# A nanobody against a bacterial HicB-like antitoxin

The target is a bacterial HicB-like antitoxin domain-containing protein: MTKSYTYRTIIEPDGKFFHGYVPALSGCHTFGKTIAETKRHLKDAIEVYIESLIQEKKIIPSDASFESFETVSFPYPHKVYA

The starting nanobody, numbered sequentially along its chain like the target, is: QVQLQESGGGLVQSGGSLRLSCAASRNILSLDFLGWYRQAPGNQRELVASITKLGHILYVDSVKGRFTISRDIAENTVYLQMNSLNPEDTAVYYCKGISQENRIANDYWGKGTQVTVSS

This is the structural model for those sequences.
């Protein structure tokens, strides 16, 4: 029987690279040259993280987060710099 | 609140070695991520090497086999051993730490240390 674990991940630009991390799993971080590569590295990092928790017989955190994106618009020349 | 302080930079001839240190103001195992970045003039700051809380290490391709990241938990210090240096490694090197608490990641940067590799 297979149990699945689903986590929200965050990928941010970091110079020429992308930095990925898992909010629900403290210390689960990686990097990649592209978003796609970073996603693959994140999957590997999550697997290692969960395996470690299982071996140590620790509670595996769940992630029940809801996430949404909102777009706002402003006329020129008003600009919000992020 | 985390303070990071780099040291060990300097001038070295091509082919030489340097060891950078980054001292943290608190237990480095409380930091989820520690990394070395570098910035050459006119370029963006870029990742060089990183180590996570669980000990997972990553190097960018340009430094693999030449640089080694390590940490001394008792000294609250992360190191970057840089061997076989060449002029393209010339940059200001920064230590970065990240603490994750309540799903929020906070970034901390050191002030940087200059590394200059002469030909």

All structures and mutation effects here come from computational prediction, not from measurement.

## The binder's three CDR loops

Does R103V, in CDR3, disrupt the binder's association with the target? Yes, association is predicted to suffer. The mutation trades a long, positive side chain for a short, hydrophobic one. Neither version settles into a reliable position on the target, so contacts cannot explain the difference. The starting nanobody remains the parent sequence, the best design so far and the base for the next.

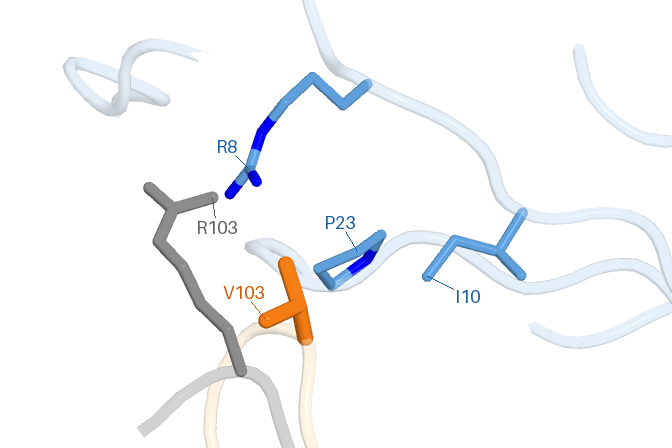
R103V near target R8, I10 and P23, with the old binder laid onto the new pose, the old side chain gray, the new one orange and target residues blue. In every panel, a dashed line is a polar contact in that particular model; the text counts only contacts that most of the models share.

Is it true that T52H+K53N+Q100N would leave binding unaffected? No, predicted binding drops. CDR2 gains a ring and loses a positive charge, while an amide side chain in CDR3 shortens. The binder's placement is still uncertain, and no single mutation can be blamed.

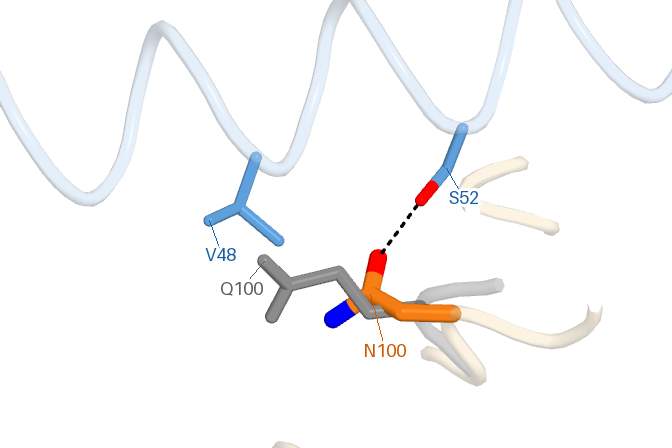
Q100N near target V48 and S52, with the old binder laid onto the new pose.

Should D32L+F33N bind worse than the parent sequence? Yes, it is expected to bind worse. In CDR1, an acid becomes hydrophobic and its aromatic neighbor becomes polar. With no dependable model of either complex, the cause stays open.

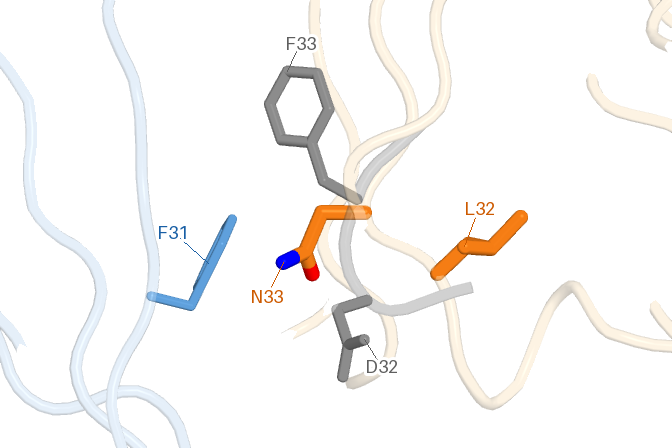
D32L+F33N near target F31, with the old binder laid onto the new pose.

Does L34M+R103G+A105P disrupt association? No, predicted association is promoted, and this design becomes the parent sequence. The binder now takes a defined position, with P105 in CDR3 resting against target Y21 and G103 grazing target Y21 and P23. M34, in CDR1, makes no lasting contact. Proline stiffens a loop and sits well against aromatic rings, while glycine removes bulk and allows tight turns. Together they may fit CDR3 to this surface, though the credit cannot be divided among the three mutations.

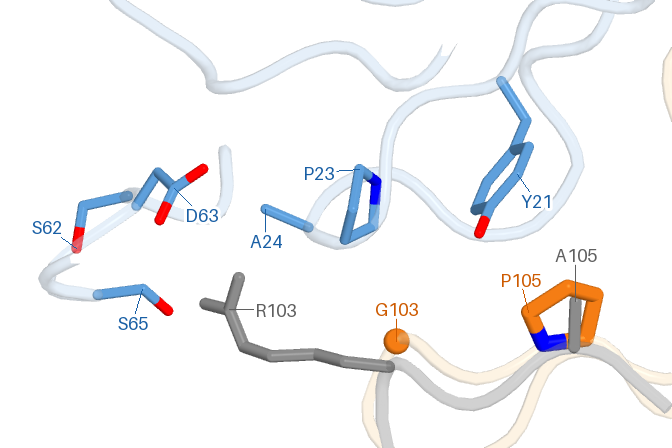
R103G+A105P with target Y21, P23 and A24.

## CDR1 and CDR2 beside target S26 to F31

Would F33S+S50T+I98W, one mutation in each CDR, leave binding unchanged? No, computed binding falls. In the parent sequence, F33 lies against target H29 and F31, I98 also meets H29, and S50 just reaches F31. The mutant has no reliable placement. Removing one ring while adding a larger one nearby may spoil the fit around target H29.

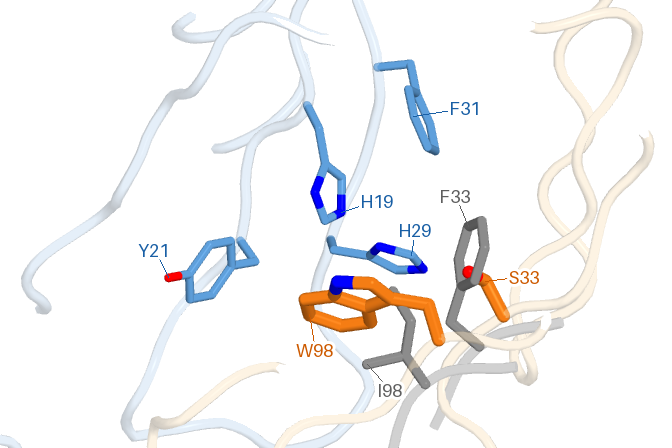
F33S+I98W with target H19, Y21, H29 and F31.

Should we expect D32H+L58V to bind worse than the parent sequence? Yes, it is predicted to be worse. Binder D32 hydrogen bonds to target S26 and the backbone of G27, while L58 in CDR2 leans on target F31. After the mutations, the complex becomes uncertain. Histidine may not reproduce the aspartate's hydrogen bonds, and valine may be too short to reach the ring.

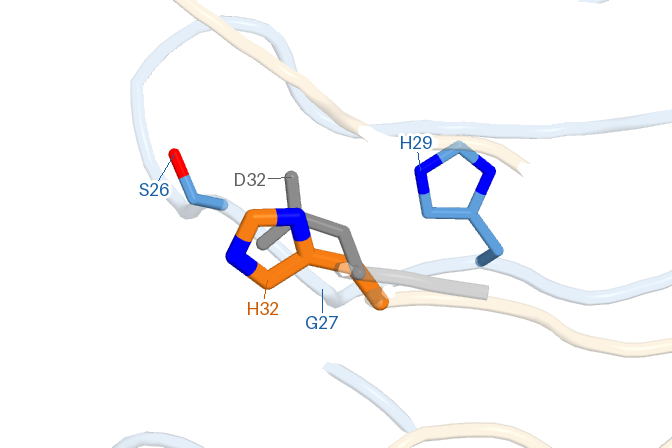
D32H with target S26, G27 and H29.

Does F33N+T52S+L58M disrupt association with the target? No, modelled association improves, and all three mutations are carried forward. Binder N33 keeps the contact with target H29 but gives up F31, against which binder S50 now settles. S52 only skims target G27 and H29, as the threonine does, and position 58 shifts from target F31 to H41. Binder Q100 also gains contact with target S26. A smaller residue at 33 may let the loops seat more closely. F33N also appears in the earlier, poorer design with D32L, so its context probably matters.

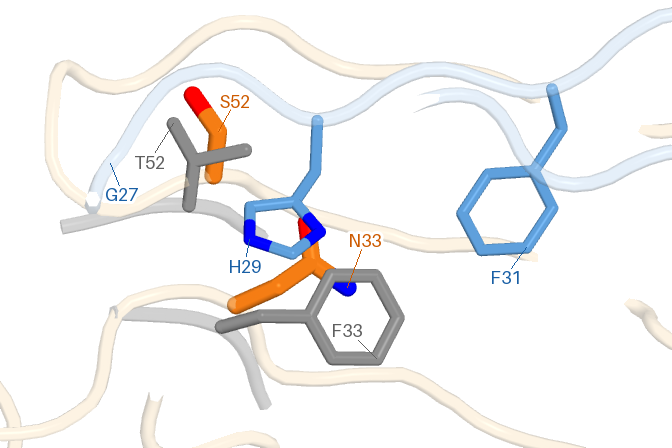
F33N+T52S with target G27, H29 and F31.

## Around the target loop from V22 to G27

Is it true that S52T+G103Q+P105A would leave binding unaffected? No, predicted binding drops sharply, and the binder loses its defined position. P105A removes the ring that lies on target Y21, while G103Q adds bulk where glycine passes close to target Y21 and P23. Since threonine at 52 is compatible with an earlier well-defined complex, the CDR3 mutations are the likelier cause.

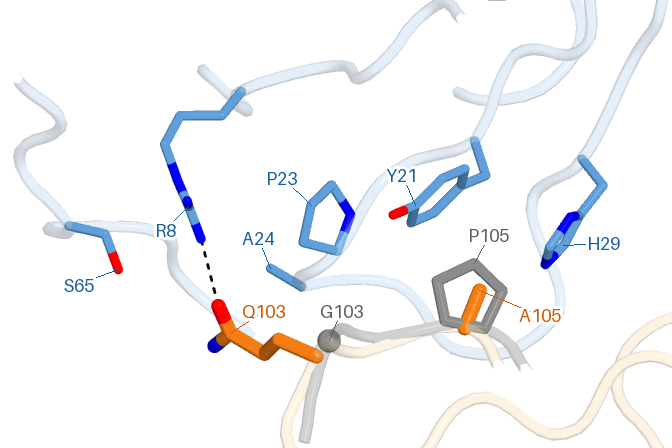
G103Q+P105A with target Y21, P23 and A24.

Should N33H+S50V+Q100S bind worse than the parent sequence? Yes, far worse in the prediction, with no trustworthy placement. Binder Q100 hydrogen bonds to the backbone of target V22 and P23 and to H29, and serine is probably too short to do the same. The other two mutations alter the residues facing target H29 and F31, so they may share the blame.

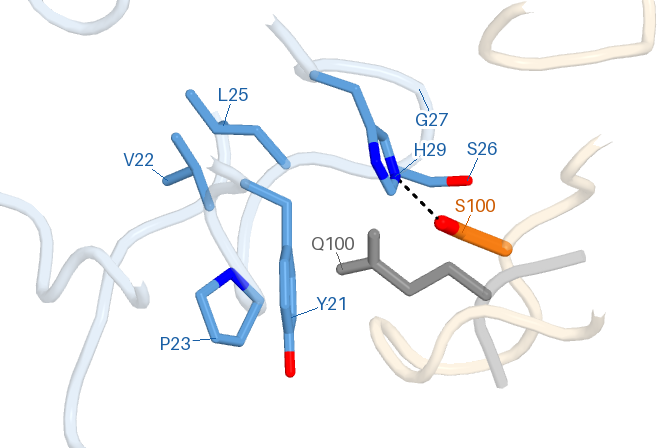
Q100S with target V22, P23, S26 and H29.

Does Q100N alone disrupt association? Yes, predicted association is severely disrupted, and the complex is no longer well defined. Asparagine offers the same amide as glutamine on a side chain one carbon shorter. This suggests that reach is essential: the amide has to extend far enough to meet the backbone of target V22 and P23 as well as H29. Hydrogen bonds tolerate little error in distance.

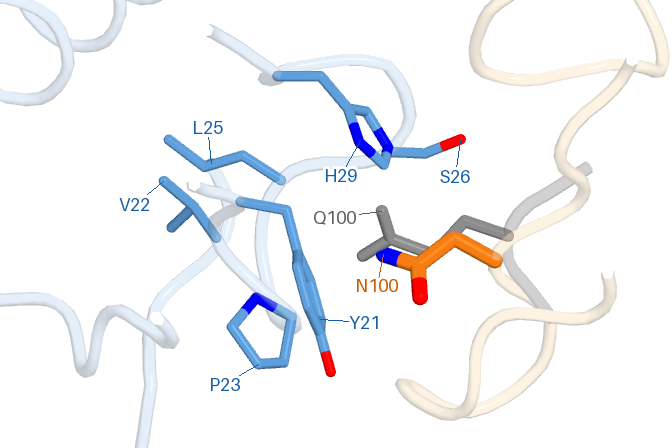
Q100N with target V22, P23, S26 and H29.

Would D32Y+S50W+I98N leave binding as it is? No, computed binding falls steeply, with no settled arrangement of the two proteins. Large rings replace binder D32, which hydrogen bonds to target S26, and S50, which fits against target F31. I98N makes a hydrophobic neighbor of target H29 polar. Crowding and lost contacts are both plausible causes.

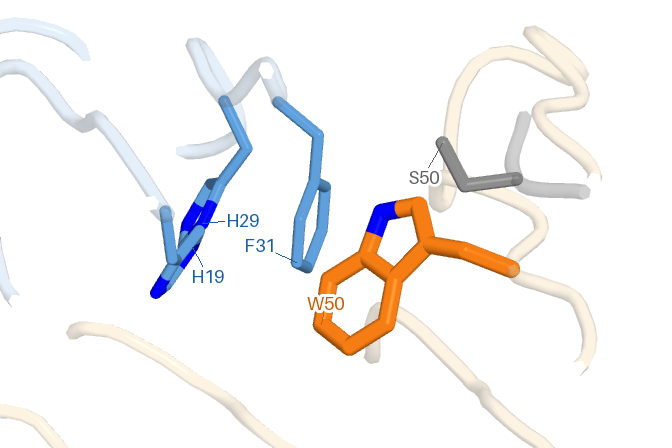
S50W with target H19, H29 and F31.

Is D32S+S50D+L54V likely to bind worse than the parent sequence? Yes, it is predicted to be much worse, and its position is unresolved. D32S shortens the partner of target S26, and L54V trims the CDR2 side chain touching target Y49. S50D puts a charge beside target F31, which could be costly because a nonpolar ring cannot replace the water around a carboxylate.

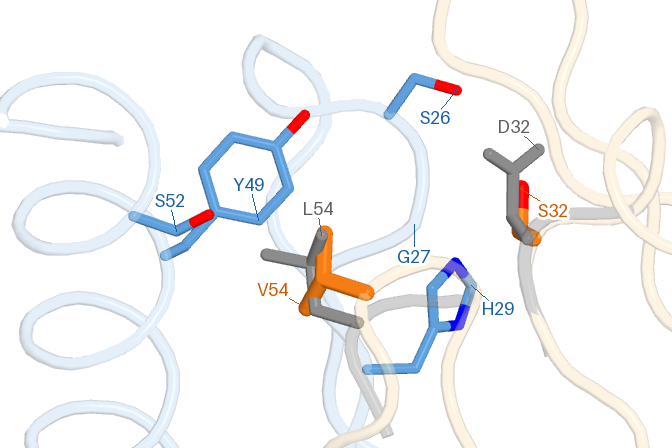
D32S+L54V with target S26, G27 and Y49.

## The target's strands and their surroundings

Does D107Y, in CDR3, disrupt association? No, association is predicted to strengthen, and Y107 joins the parent sequence. The aspartate has no consistent contact with the target, whereas tyrosine lies against target H19 and hydrogen bonds to both E12 and H19. The gain belongs to this one mutation, probably because the ring supplies contact surface and carries a hydroxyl within reach of target E12. Elsewhere, binder M58 picks up target T30 and F31.

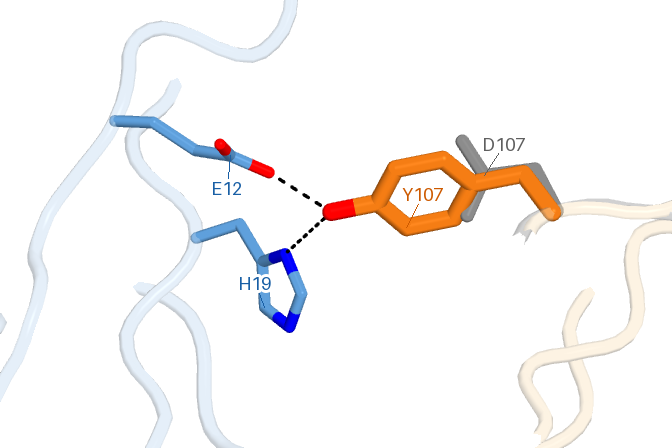
D107Y with target E12 and H19.

Is it true that N33F+L54V+H56Y would leave binding unaffected? No, predicted binding drops a long way. Locally the contacts look attractive: F33 still meets target H29, V54 touches target S52 as well as Y49, and Y56 in CDR2 newly reaches target A45 and V48. However, binder S50 loses target F31, M58 loses target T30, and Y107 loses its hydrogen bond to target H19. New contacts on the helix apparently fail to offset losses on the strands.

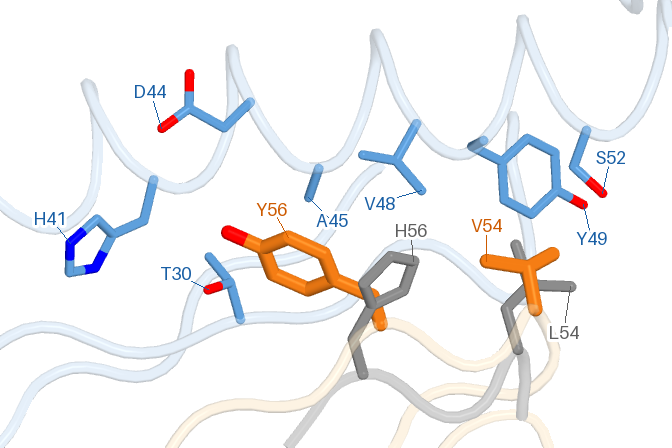
L54V+H56Y with target A45, V48, Y49 and S52.

Should N33F by itself bind worse than the parent sequence? Yes, it is expected to be worse. Both side chains contact target H29, but with phenylalanine, binder S50 parts from target F31 and Y107 from target H19. The larger residue may nudge the binder out of place, showing how a mutation can keep its own contact yet cost others.

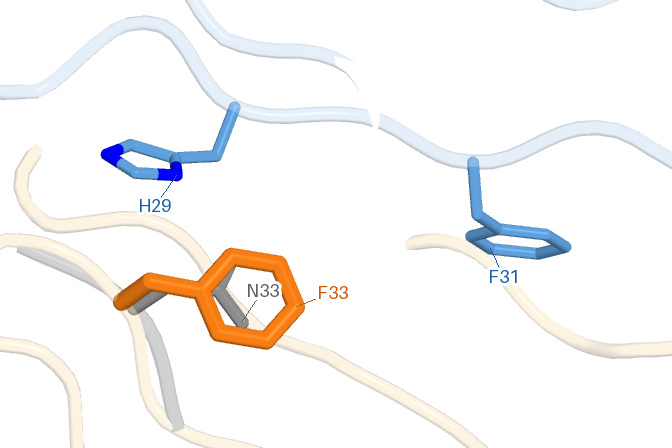
N33F with target H29 and F31.

Does N33Y+S50G disrupt association? Yes, modelled association is greatly weakened. Binder Y33 touches both target H29 and F31, but G50, lacking a side chain, only brushes F31. Binder Y107 again loses its hold on target H19. That repeated loss supports the idea that a large ring at 33 unsettles the interface, although S50G may contribute.

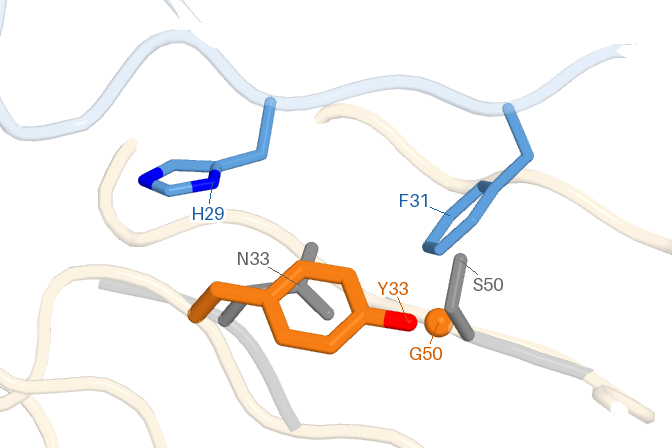
N33Y+S50G with target H29 and F31.

## The helix side and strand side of the site

Would L54P+E101Y leave binding unchanged? No, predicted binding rises, and both mutations enter the parent sequence. Where leucine touches only target Y49, P54 nestles against G27, V48 and Y49. Binder H56 gains a hydrogen bond to target T30 and framework L47 meets target F17, while D32 gives up target G27 and M58 gives up target T30. Position 101, in CDR3, has no stable contact before or after. The compact proline is therefore the likelier contributor, though this design does not isolate it.

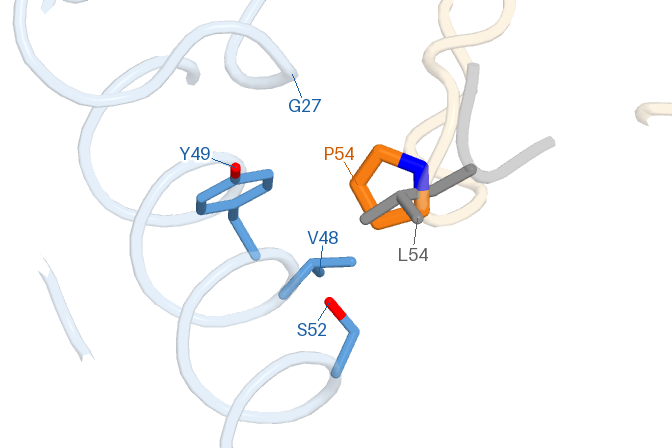
L54P with target G27, V48, Y49 and S52.

Should N33D+G103A+Y107H bind worse than the parent sequence? Yes, the prediction is far worse, with no dependable placement. Histidine probably cannot match tyrosine's reach to target E12. N33D also introduces a charge beside target H29, and G103A restricts the CDR3 backbone near target Y21 and P23. Any of these could be responsible.

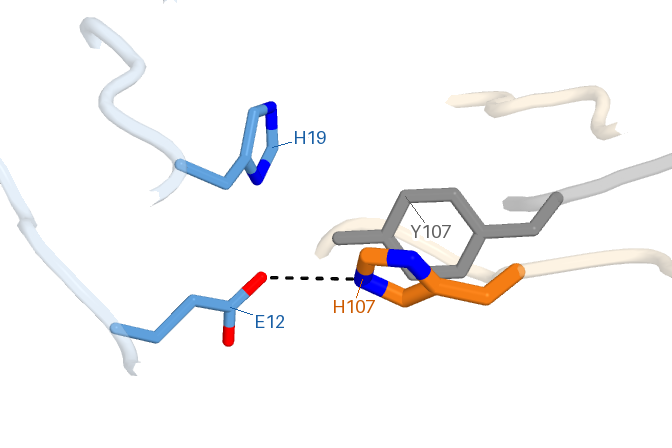
Y107H with target E12 and H19.

Does P54Q disrupt association? Yes, predicted association weakens, so proline stays. Glutamine retains target Y49 but loses G27 and V48, and binder H56 loses target D44. Binder D32 regains target G27, apparently without making up the difference. This single mutation supports a role for proline's small, rigid ring between the target's loop and helix.

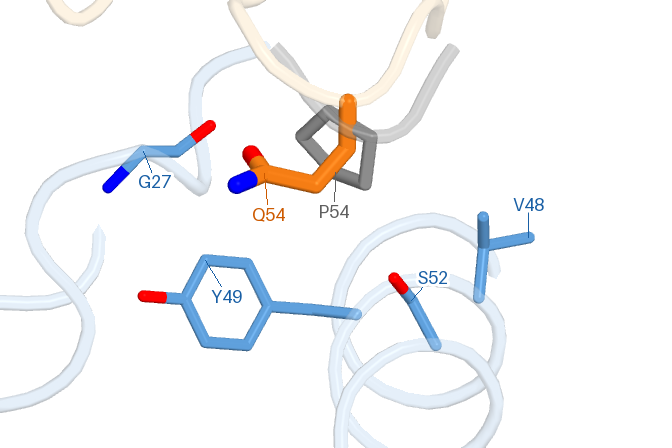
P54Q with target G27, V48, Y49 and S52.

## The whole interface

The best design carries F33N+L34M+T52S+L54P+L58M+E101Y+R103G+A105P+D107Y. It is predicted to bind far better than the starting nanobody, with moderate confidence in the modelled interface.

Its sequence is: QVQLQESGGGLVQSGGSLRLSCAASRNILSLDNMGWYRQAPGNQRELVASISKPGHIMYVDSVKGRFTISRDIAENTVYLQMNSLNPEDTAVYYCKGISQYNGIPNYYWGKGTQVTVSS

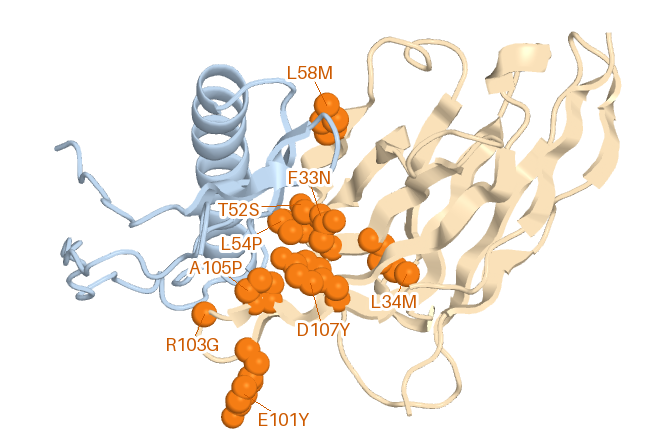
The final complex, with the target pale blue, the binder pale orange and side chains that differ from the start as orange spheres.

The predictions favor a binder that surrounds target H29 and F31 while reaching the neighboring loop, strands and helix. Single mutations give the clearest preferences. Binder position 100 favors glutamine's long amide, bonding to target H29 and the backbone of V22 and P23. Position 107 favors tyrosine against target E12 and H19, position 54 favors proline against target G27, V48 and Y49, and position 33 favors compact asparagine over phenylalanine beside target H29.

Combined mutations suggest, less firmly, keeping binder D32 for target S26, small S50 for target F31, hydrophobic I98 for target H29, and G103 and P105 beside target Y21. Binder H56 bridges target T30 and the helix, and M58 covers target F17 and F31. The framework adds untested contacts: L47 and V60 meet target F17, Y37 hydrogen bonds to target D14, and D61 forms a salt bridge with target K33.

The predictions argue against shortening binder Q100 or placing a large ring at 33 and, more tentatively, against bulk or charge at 50 and any side chain at 103. They also disfavor gaining contacts on the target's helix while giving up several on its strands.